The starting design is a helical minibinder of 83 residues, set against a portion of cardiac myosin-binding protein C.

Target sequence: MHHHHHHSSMDDPIGLFVMRPQDGEVTVGGSITFSARVAGASLLKPPVVKWFKGKWVDLSSKVGQHLQLHDSYDRASKVYLFELHITDAQPAFTGGYRCEVSTKDKFDCSNFNLTVHEAM

Starting binder sequence: MSAEEAVIFYKKFIENVEALEGNPPAIDKNRDEFYFEFYALKRQIKKTKNKKIKKKLKKLLKRLAKMLKKYQKMMSKIEEANA

Folding the sequences together gives this model.
């Protein structure tokens, strides 16, 4: 992380993730789910999540037979769960991914990798 | 920092963001800072009580939002073309 001059360092965002997505591996044709959890107890509205391949390609435009996005809320723990579901994985899906979460005035992000292995 | 200092800081920050137009490697490298500072500016607006200064900060927020939307769209196309 680069340190830049900021007058607002005391106001820097507190992290939003209770659980960050972890790197994953799957064999071609297989399925895998990436998950992020965000505490909701202090939030008036659900946080907004965005999933990316790389840094810039928003996966909401890629929802289809290989990719689904789900969210849910656990009332007991007051935790939001955000999921990226990949099915029938292809070698081209290998690469870096990114989960961004925001509220009205806070932002956080988490990078993770998917490796799709060829079958033996 | 004071609200007046925040106007000066964010105006300069946004000018620096705008100066990166036409430089995809620099936009890519600095993406996280753009969004962290965008939300920091939202927090500054929330805690600013002076109406005149708050209006200035809101105009700066809209200016930065427009630029980030432009960069998101442009960089997404570049990244897809290189995939």
């Amino acid at each position: 992380m680069h340190h830049h001059h900021h007058h607002s360092s005391m106001d820097d965002p507190i992290g939003l993730f209770v659980m960050r997505p972890q790197d994953g591996e799957v064999t071609v044709g297989g399925s895998i789910t990436f998950s992020a959890r965000v505490a909701g107890a202090s939030l008036l509205k659900p946080p907004v999540v965005k999933w990316f391949k790389g840094k810039w390609v928003d996966l909401s435009s890629k929802v289809g037979q290989h990719l689904q996005l789900h969210d849910s809320y656990d009332r007991a723990s007051k935790v939001y769960l955000f999921e990226l579901h990949i099915t029938d994985a292809q070698p081209a899906f290998t690469g870096g991914y990114r989960c961004e979460v925001s509220t009205k005035d806070k932002f956080d992000c988490s990078n993770f990798n998917l490796t799709v292995h060829e079958a033996m | 920092m004071s609200a007046e200092e925040a106007v000066i800081f964010y105006k300069k920050f946004i000018e620096n963001v705008e100066a990166l137009e036409g430089n995809p490697p620099a936009i890519d490298k600095n993406r996280d800072e753009f969004y962290f500072e965008f939300y920091a500016l939202k927090r500054q607006i929330k805690k600013t009580k002076n109406k005149k200064i708050k209006k200035k900060l809101k105009k700066l927020l809209k200016r930065l939002a427009k630029m980030l939307k432009k960069y998101q769209k442009m960089m997404s196309k570049i990244e897809e073309a290189n995939a």

The binder presents its second and third helices to two patches. Its I27, D28, R31, Q72, M75, S76 and E79 gather around target W56, while its Y35, F36, Y39, K42, R43 and K46 lie along the target stretch from S102 to F107. Salt bridges join binder D28, R31, D32, K46 and E80 to target K55, E100, R98, D105 and K62, respectively.

Every structure and binding effect described here is computed, not measured. Mutations are always in the binder, and each mutant is built from and compared with the reference, the best design so far.

## Mutant 1

With D32→T and E79→Q, predicted affinity falls sharply. In the reference, D32 pairs with target R98, and E79 hydrogen-bonds to the target backbone from K55 to V57. Both negative charges are removed, which may weaken these links, but the mutant cannot be placed reliably enough to show its contacts.

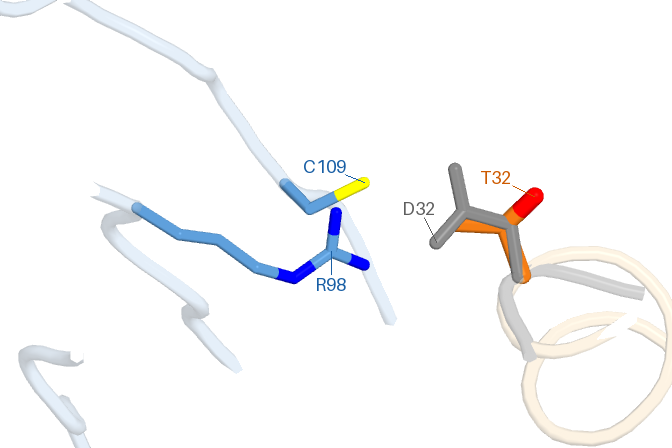
D32→T near target R98 and C109, overlaid on the reference pose, with the old side chain gray, the new one orange and target residues blue. In every panel, a dashed line is a polar contact in that particular model; only those that persist from model to model count as bonds in the text.

## Mutant 2

Once R31→N, Y39→F, E79→Q and E80→W are introduced, the design becomes a much weaker binder in the prediction. The mutations remove the charges that pair with target E100 and K62, the hydroxyl that bonds to target S102, and the carboxylate beside the target's W56 loop. No dependable pose emerges, and their effects cannot be separated.

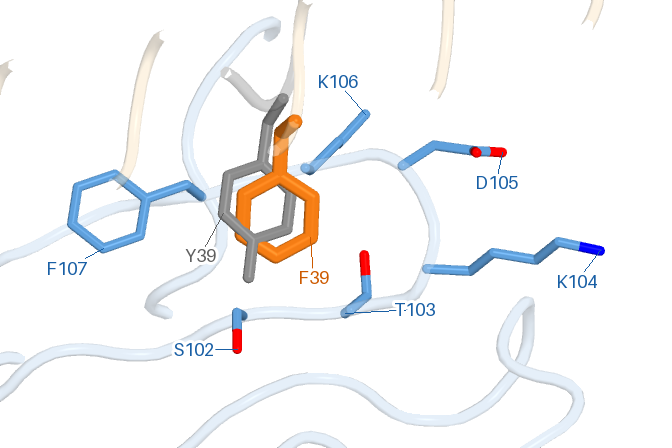
Y39→F beside target residues S102 to F107.

## Mutant 3

For F9→I, E33→D, F36→T and M75→E, modelled binding gets far worse. F9 and E33 have no lasting target contact, whereas F36 rests against target F107 and M75 against target W56. Polar replacements plausibly suit these aromatic partners poorly, although the mutant's placement is too uncertain to confirm it.

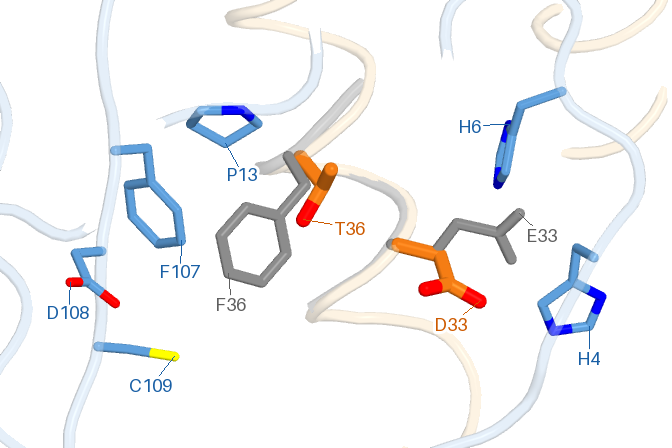
F36→T and E33→D overlaid on the reference pose, near target F107, D108 and C109.

## Mutant 4

Swapping in R31→F and E37→K is expected to leave a weaker binder. F31 still touches target W56 but cannot reproduce the arginine's salt bridge to target E100 or its hydrogen bond to the K55 backbone. Binder D28 and E79 also lose polar links to that loop, perhaps outweighing a new backbone bond from binder S76. Position 37 makes no steady contact, though its charge reversal could contribute.

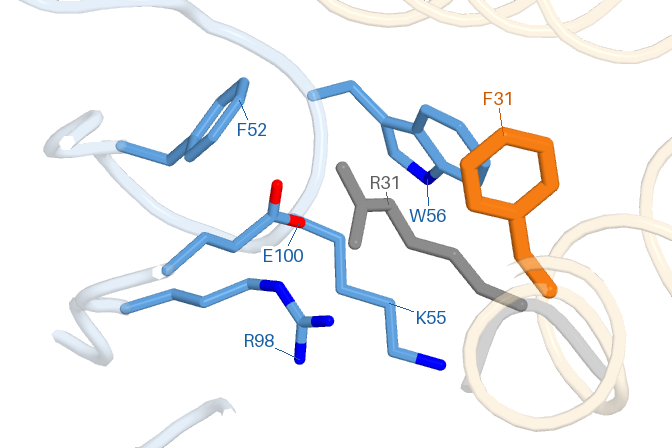
R31→F among target F52, K55, W56, R98 and E100.

## Mutant 5

Y39→E is predicted to reduce affinity greatly, and it leaves no trustworthy pose. The tyrosine in helix 2 spreads across target S102 and K104 through F107. Glutamate probably fails because it offers no broad, flat surface and would bring negative charge near target D105.

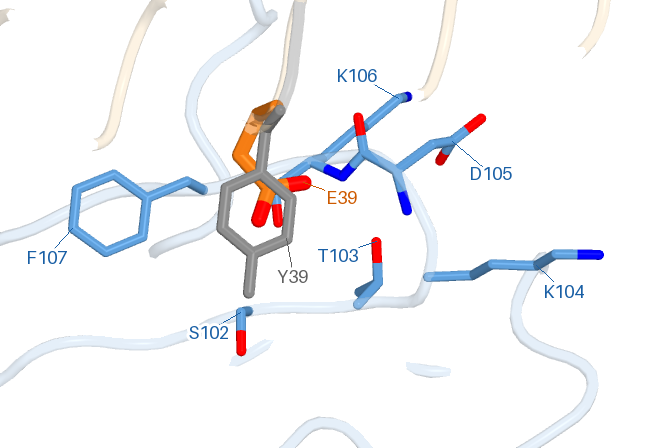
Y39→E overlaid on the reference pose, beside target S102 to F107.

## Mutant 6

The computed effect of Y35→M with Y39→F is favorable. M35 keeps the contact with target F107, and F39 covers the same residues as the tyrosine without its hydrogen bond to target S102. The ring therefore seems to matter more than the hydroxyl, though the gain cannot be assigned to either mutation. Both are carried into the new reference.

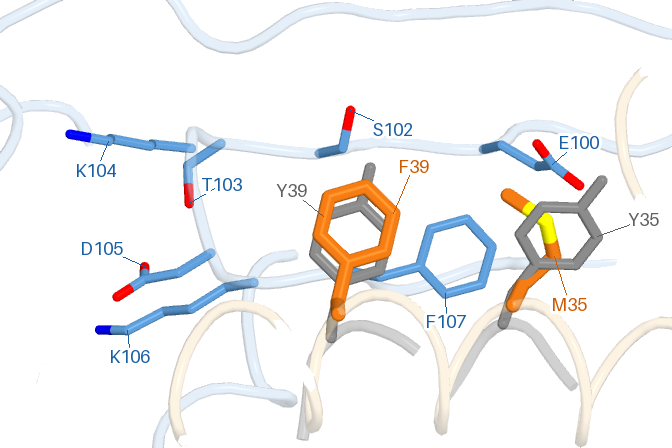
Y39→F and Y35→M beside target E100 and S102 to F107.

## Mutant 7

With I27→A and F36→E, predicted affinity drops steeply. I27 leans on target W56, which alanine only grazes. F36 lies against target F107, C109 and H5 of the histidine tag, whereas glutamate just brushes F107. Nonpolar contact thins at both patches together, a likely reason for the loss.

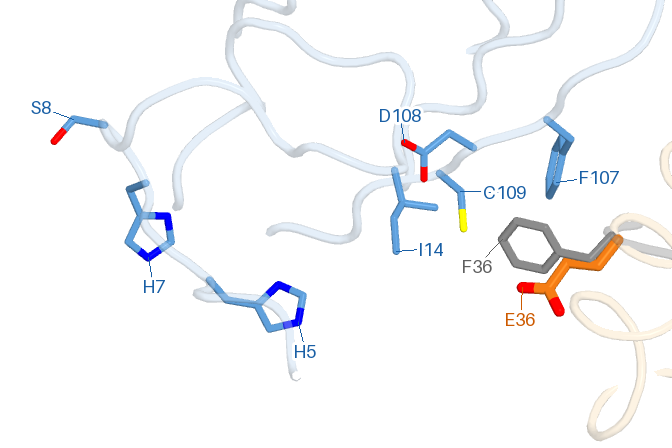
F36→E near target H5, F107, D108 and C109.

## Mutant 8

Once E33→L and E79→K are introduced, the model gives a much weaker binder with no settled pose. E33 has no steady partner, so suspicion falls on position 79 in helix 3. Lysine cannot accept hydrogen bonds from the target backbone as glutamate can, and it would add positive charge near target K53 and K55.

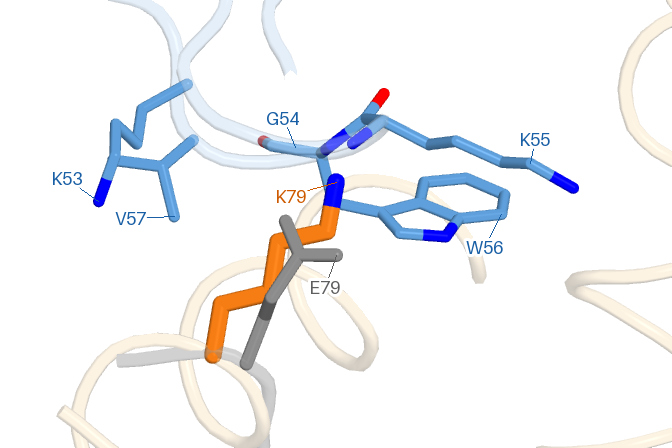
E79→K overlaid on the reference pose, beside target K53 to V57.

## Mutant 9

For F39→S, Q72→V, S76→I and E79→T, predicted binding gets much worse. Serine gives up the ring beside target F107, and valine loses the amide that bonds to the backbone of target W56. Isoleucine adds bulk near that tryptophan, while threonine may be too short to reach its loop. With the pose unresolved, each is only a candidate cause.

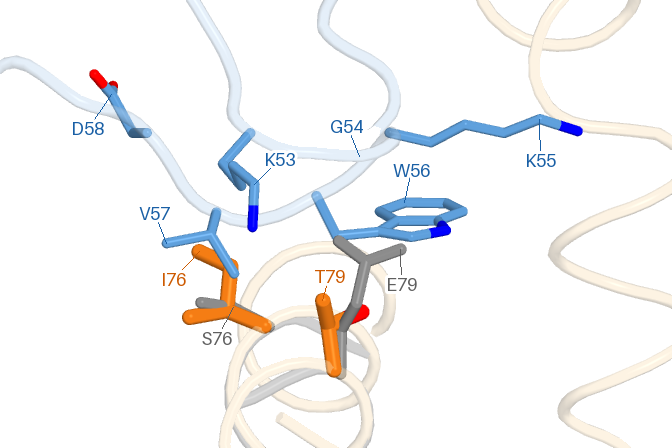
E79→T and S76→I overlaid on the reference pose, beside target K53 to D58.

## Mutant 10

Swapping in D32→T alone is expected to leave about as good a binder. A hydrogen bond replaces the salt bridge to target R98, and the threonine also touches H6 of the target's tag. A neutral polar partner apparently serves R98 adequately. The reference retains D32.

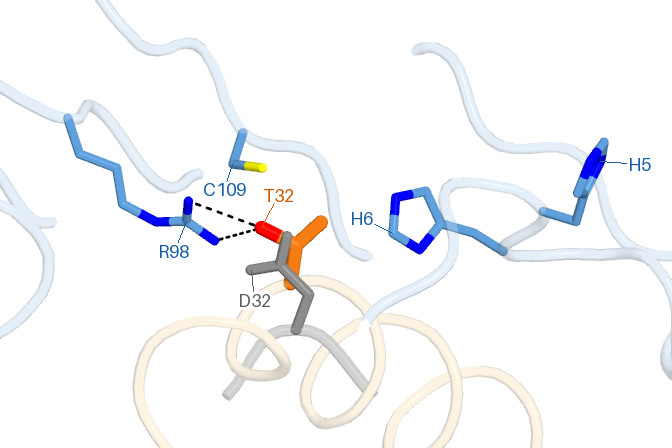
D32→T near target H5, H6, R98 and C109.

## Mutant 11

Together, F39→K, R43→V, Y71→M and E79→Q are predicted to reduce affinity severely. The mutant, which finds no reliable placement, lacks both the ring at position 39 and the arginine that bonds to the backbone of target D105, possibly undoing that patch. The other mutations lie by target W56, which Y71 only skims and E79 engages closely.

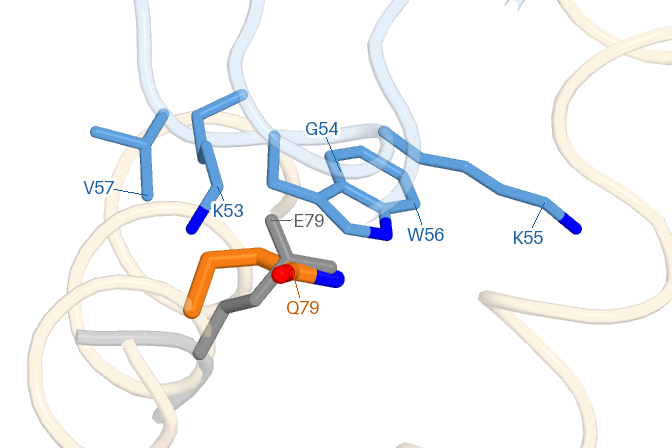
E79→Q overlaid on the reference pose, beside target K53 to V57.

## Mutant 12

The computed effect of F36→E with S76→I is strongly unfavorable. The binder adopts a different pose, in which E36 has no steady contact and I76 meets target F52 and D58 instead of W56. Losing the ring against target F107, crowding W56, or both could account for the move.

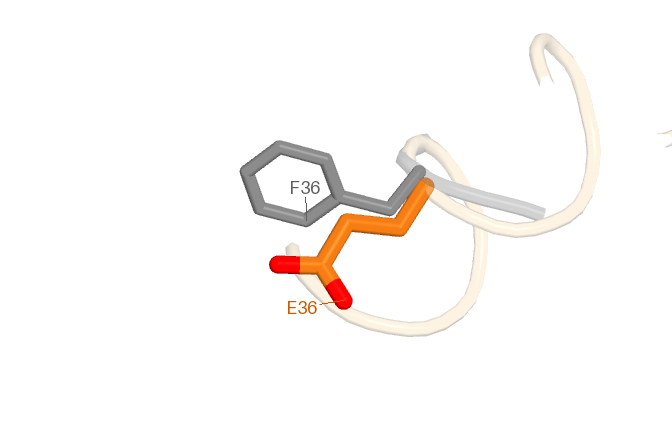
F36→E, with the reference binder overlaid on the new pose and no target residue close enough to draw.

## Mutant 13

With R31→Y, predicted affinity rises. Tyrosine keeps the contact with target W56 while giving up the arginine's links to target K55 and E100. It also removes a positive charge from beside target R98, and that relief, together with ring-to-ring contact, may explain the gain. Target K55 now pairs with binder D32 instead of D28 and loses its backbone bond to binder E79. This mutant becomes the reference.

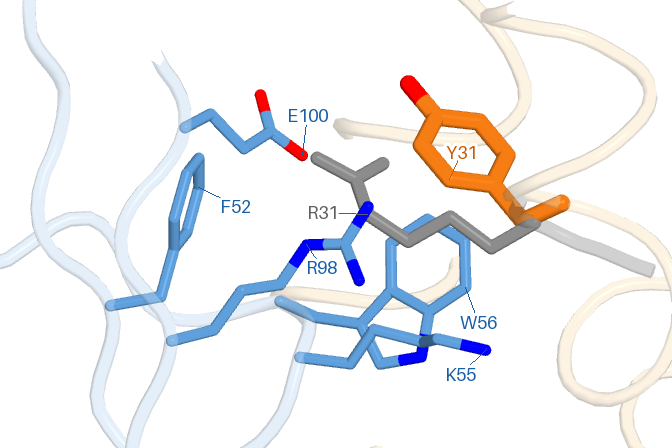
R31→Y among target F52, K55, W56, R98 and E100.

## Mutant 14

Once Y31→F and M67→Q are introduced, the design is modelled as a weaker binder. The pose shifts, yet F31 still touches target W56 and position 67 stays clear of the target, so the contacts do not explain the loss. Tyrosine may suit the charged surroundings better, or Q67 may disturb the binder's own helices.

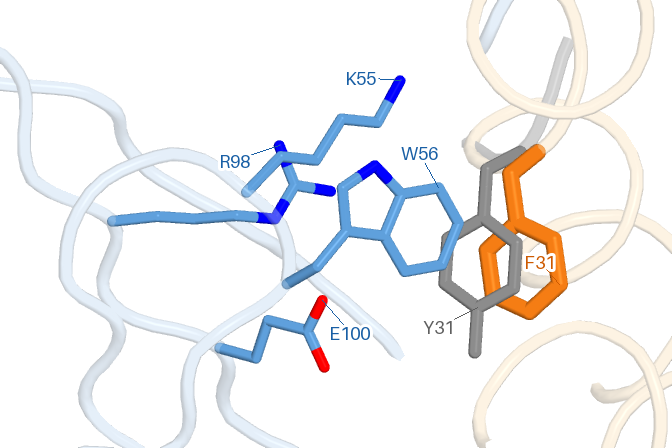
Y31→F near target K55, W56, R98 and E100.

## Mutant 15

For F36→M, K46→E, M75→F and E80→D, computed binding gets far worse. E46 turns a salt bridge with target D105 into a meeting of like charges, a plausible penalty. M36 reaches target F107 but no longer D108 or C109. F75 still touches target W56 and D80 still pairs with target K62, but the pose shifts, and binder S76 and E79 lose their bonds to the W56 backbone.

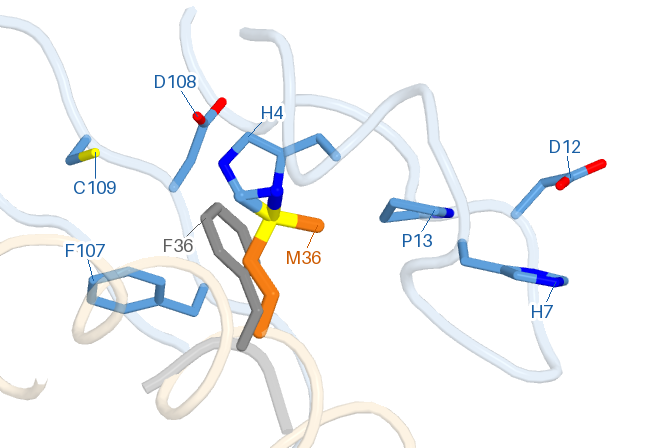
F36→M near target F107, D108 and C109.

## Mutant 16

Swapping in Q72→R is expected to leave binding roughly unchanged. The longer side chain reaches target F52, pairs with target E100, and bonds to the backbone of K55 instead of W56. These gains may be offset by its proximity to target R98 and by binder E79 losing its W56 backbone bond as the pose shifts. The reference keeps Q72.

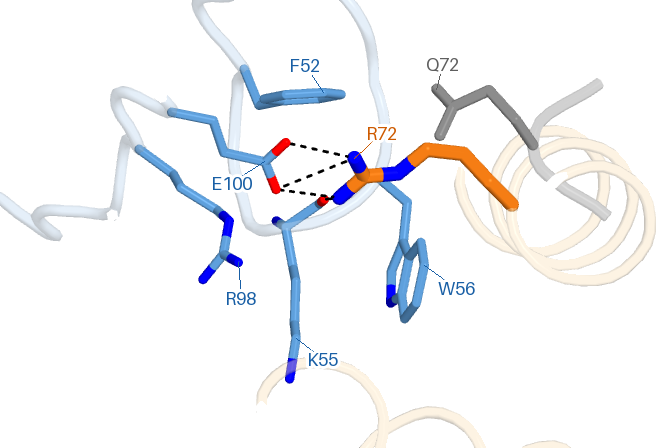
Q72→R among target F52, K55, W56, R98 and E100.

## Mutant 17

The combination of D32→T, Q72→R, S76→A and E79→Q is predicted to enhance affinity. T32 hydrogen-bonds to target R98 in place of the aspartate's salt bridges, and R72 again reaches target F52, K55 and E100. A76 stays against target W56 without the serine's hydrogen bond. Q79, whose amide can both donate and accept, bonds to the backbone of target K53 as well as W56.

D32→T and Q72→R were each about neutral alone, and E79→Q appeared in earlier mutants that fared badly, so the benefit may depend on context. All four enter the reference.

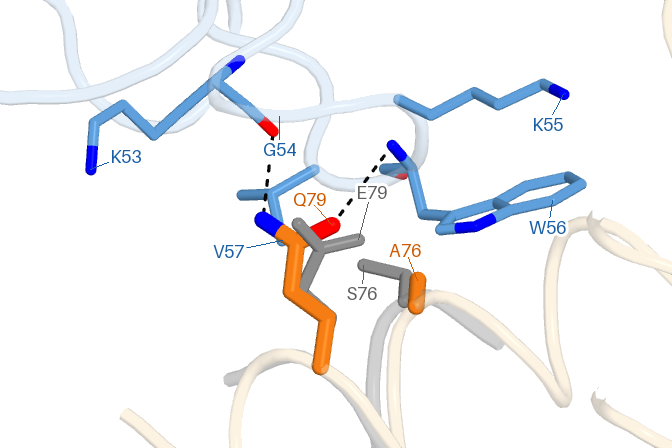
E79→Q and S76→A beside target K53 to V57.

## Mutant 18

The computed effect of F39→I is markedly unfavorable. Isoleucine still touches target D105, K106 and F107 but misses S102 and K104. The pose shifts, breaking hydrogen bonds from binder T32 to target R98 and from binder R72 to target K55. Hydrophobicity alone seems insufficient where a flat ring spans the loop.

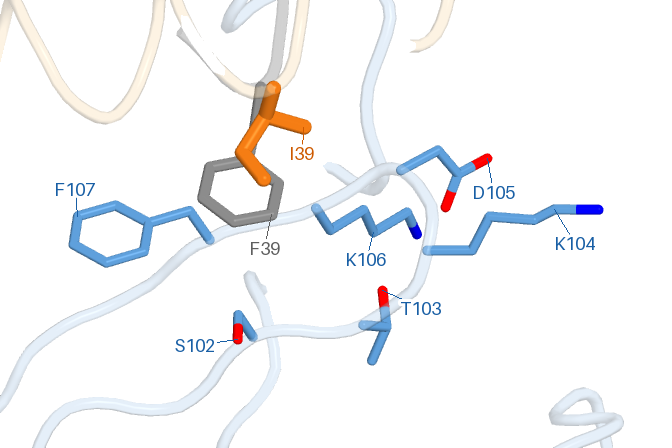
F39→I beside target S102 to F107.

## Mutant 19

With M1→I, Y10→R, Y31→R and R72→K, predicted affinity falls a long way. Positions 1 and 10 make no steady target contact. R31 recovers its links to target K55 and E100 but again sits close to target R98. K72 keeps contact with target F52, loses W56, K55 and E100, and approaches the like charge of target K50. The changes at 31 and 72 are the likeliest causes, and the reference stands.

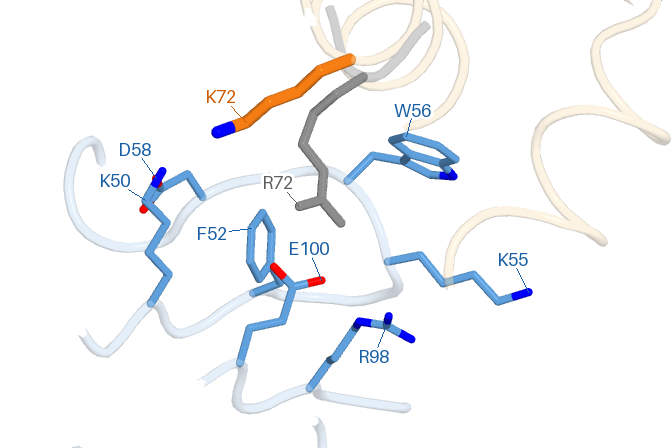
R72→K among target K50, F52, K55, W56, R98 and E100.

## What the target asks of a binder

The best design overall is mutant 17, carrying R31→Y, D32→T, Y35→M, Y39→F, Q72→R, S76→A and E79→Q. It is predicted to bind far better than the starting design, with a confidently modelled interface.

Final binder sequence: MSAEEAVIFYKKFIENVEALEGNPPAIDKNYTEFMFEFFALKRQIKKTKNKKIKKKLKKLLKRLAKMLKKYRKMMAKIQEANA

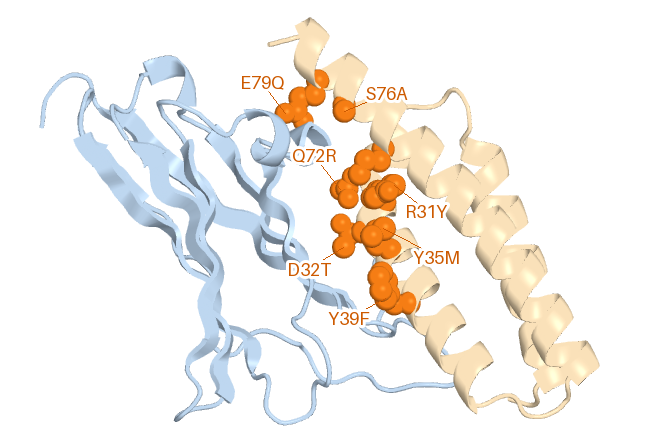
The final complex, with the target pale blue, the binder pale orange and the side chains that differ from the start as orange spheres.

Around target F107, the predictions favor an aromatic ring at binder position 39, supported by phenylalanine at 36 and methionine at 35. Binder K42, R43 and K46 line the adjoining target loop at K104 and D105, where positive charge complements the aspartate.

Around target W56, they favor tyrosine at binder position 31, with D28 and M75 retained. Arginine at 72, alanine at 76 and glutamine at 79 do well as a set with threonine at 32, supplying close contact with the tryptophan and hydrogen bonds to its loop. Position 32 accepts either acidic or neutral polar partners for target R98, and binder E80 pairs with target K62.

The predictions argue most directly against glutamate or isoleucine at 39. With less certainty, because other mutations accompanied them, they also disfavor replacing F36, placing an acid at 46, adding branched bulk at 76, or putting lysine at 72 or 79.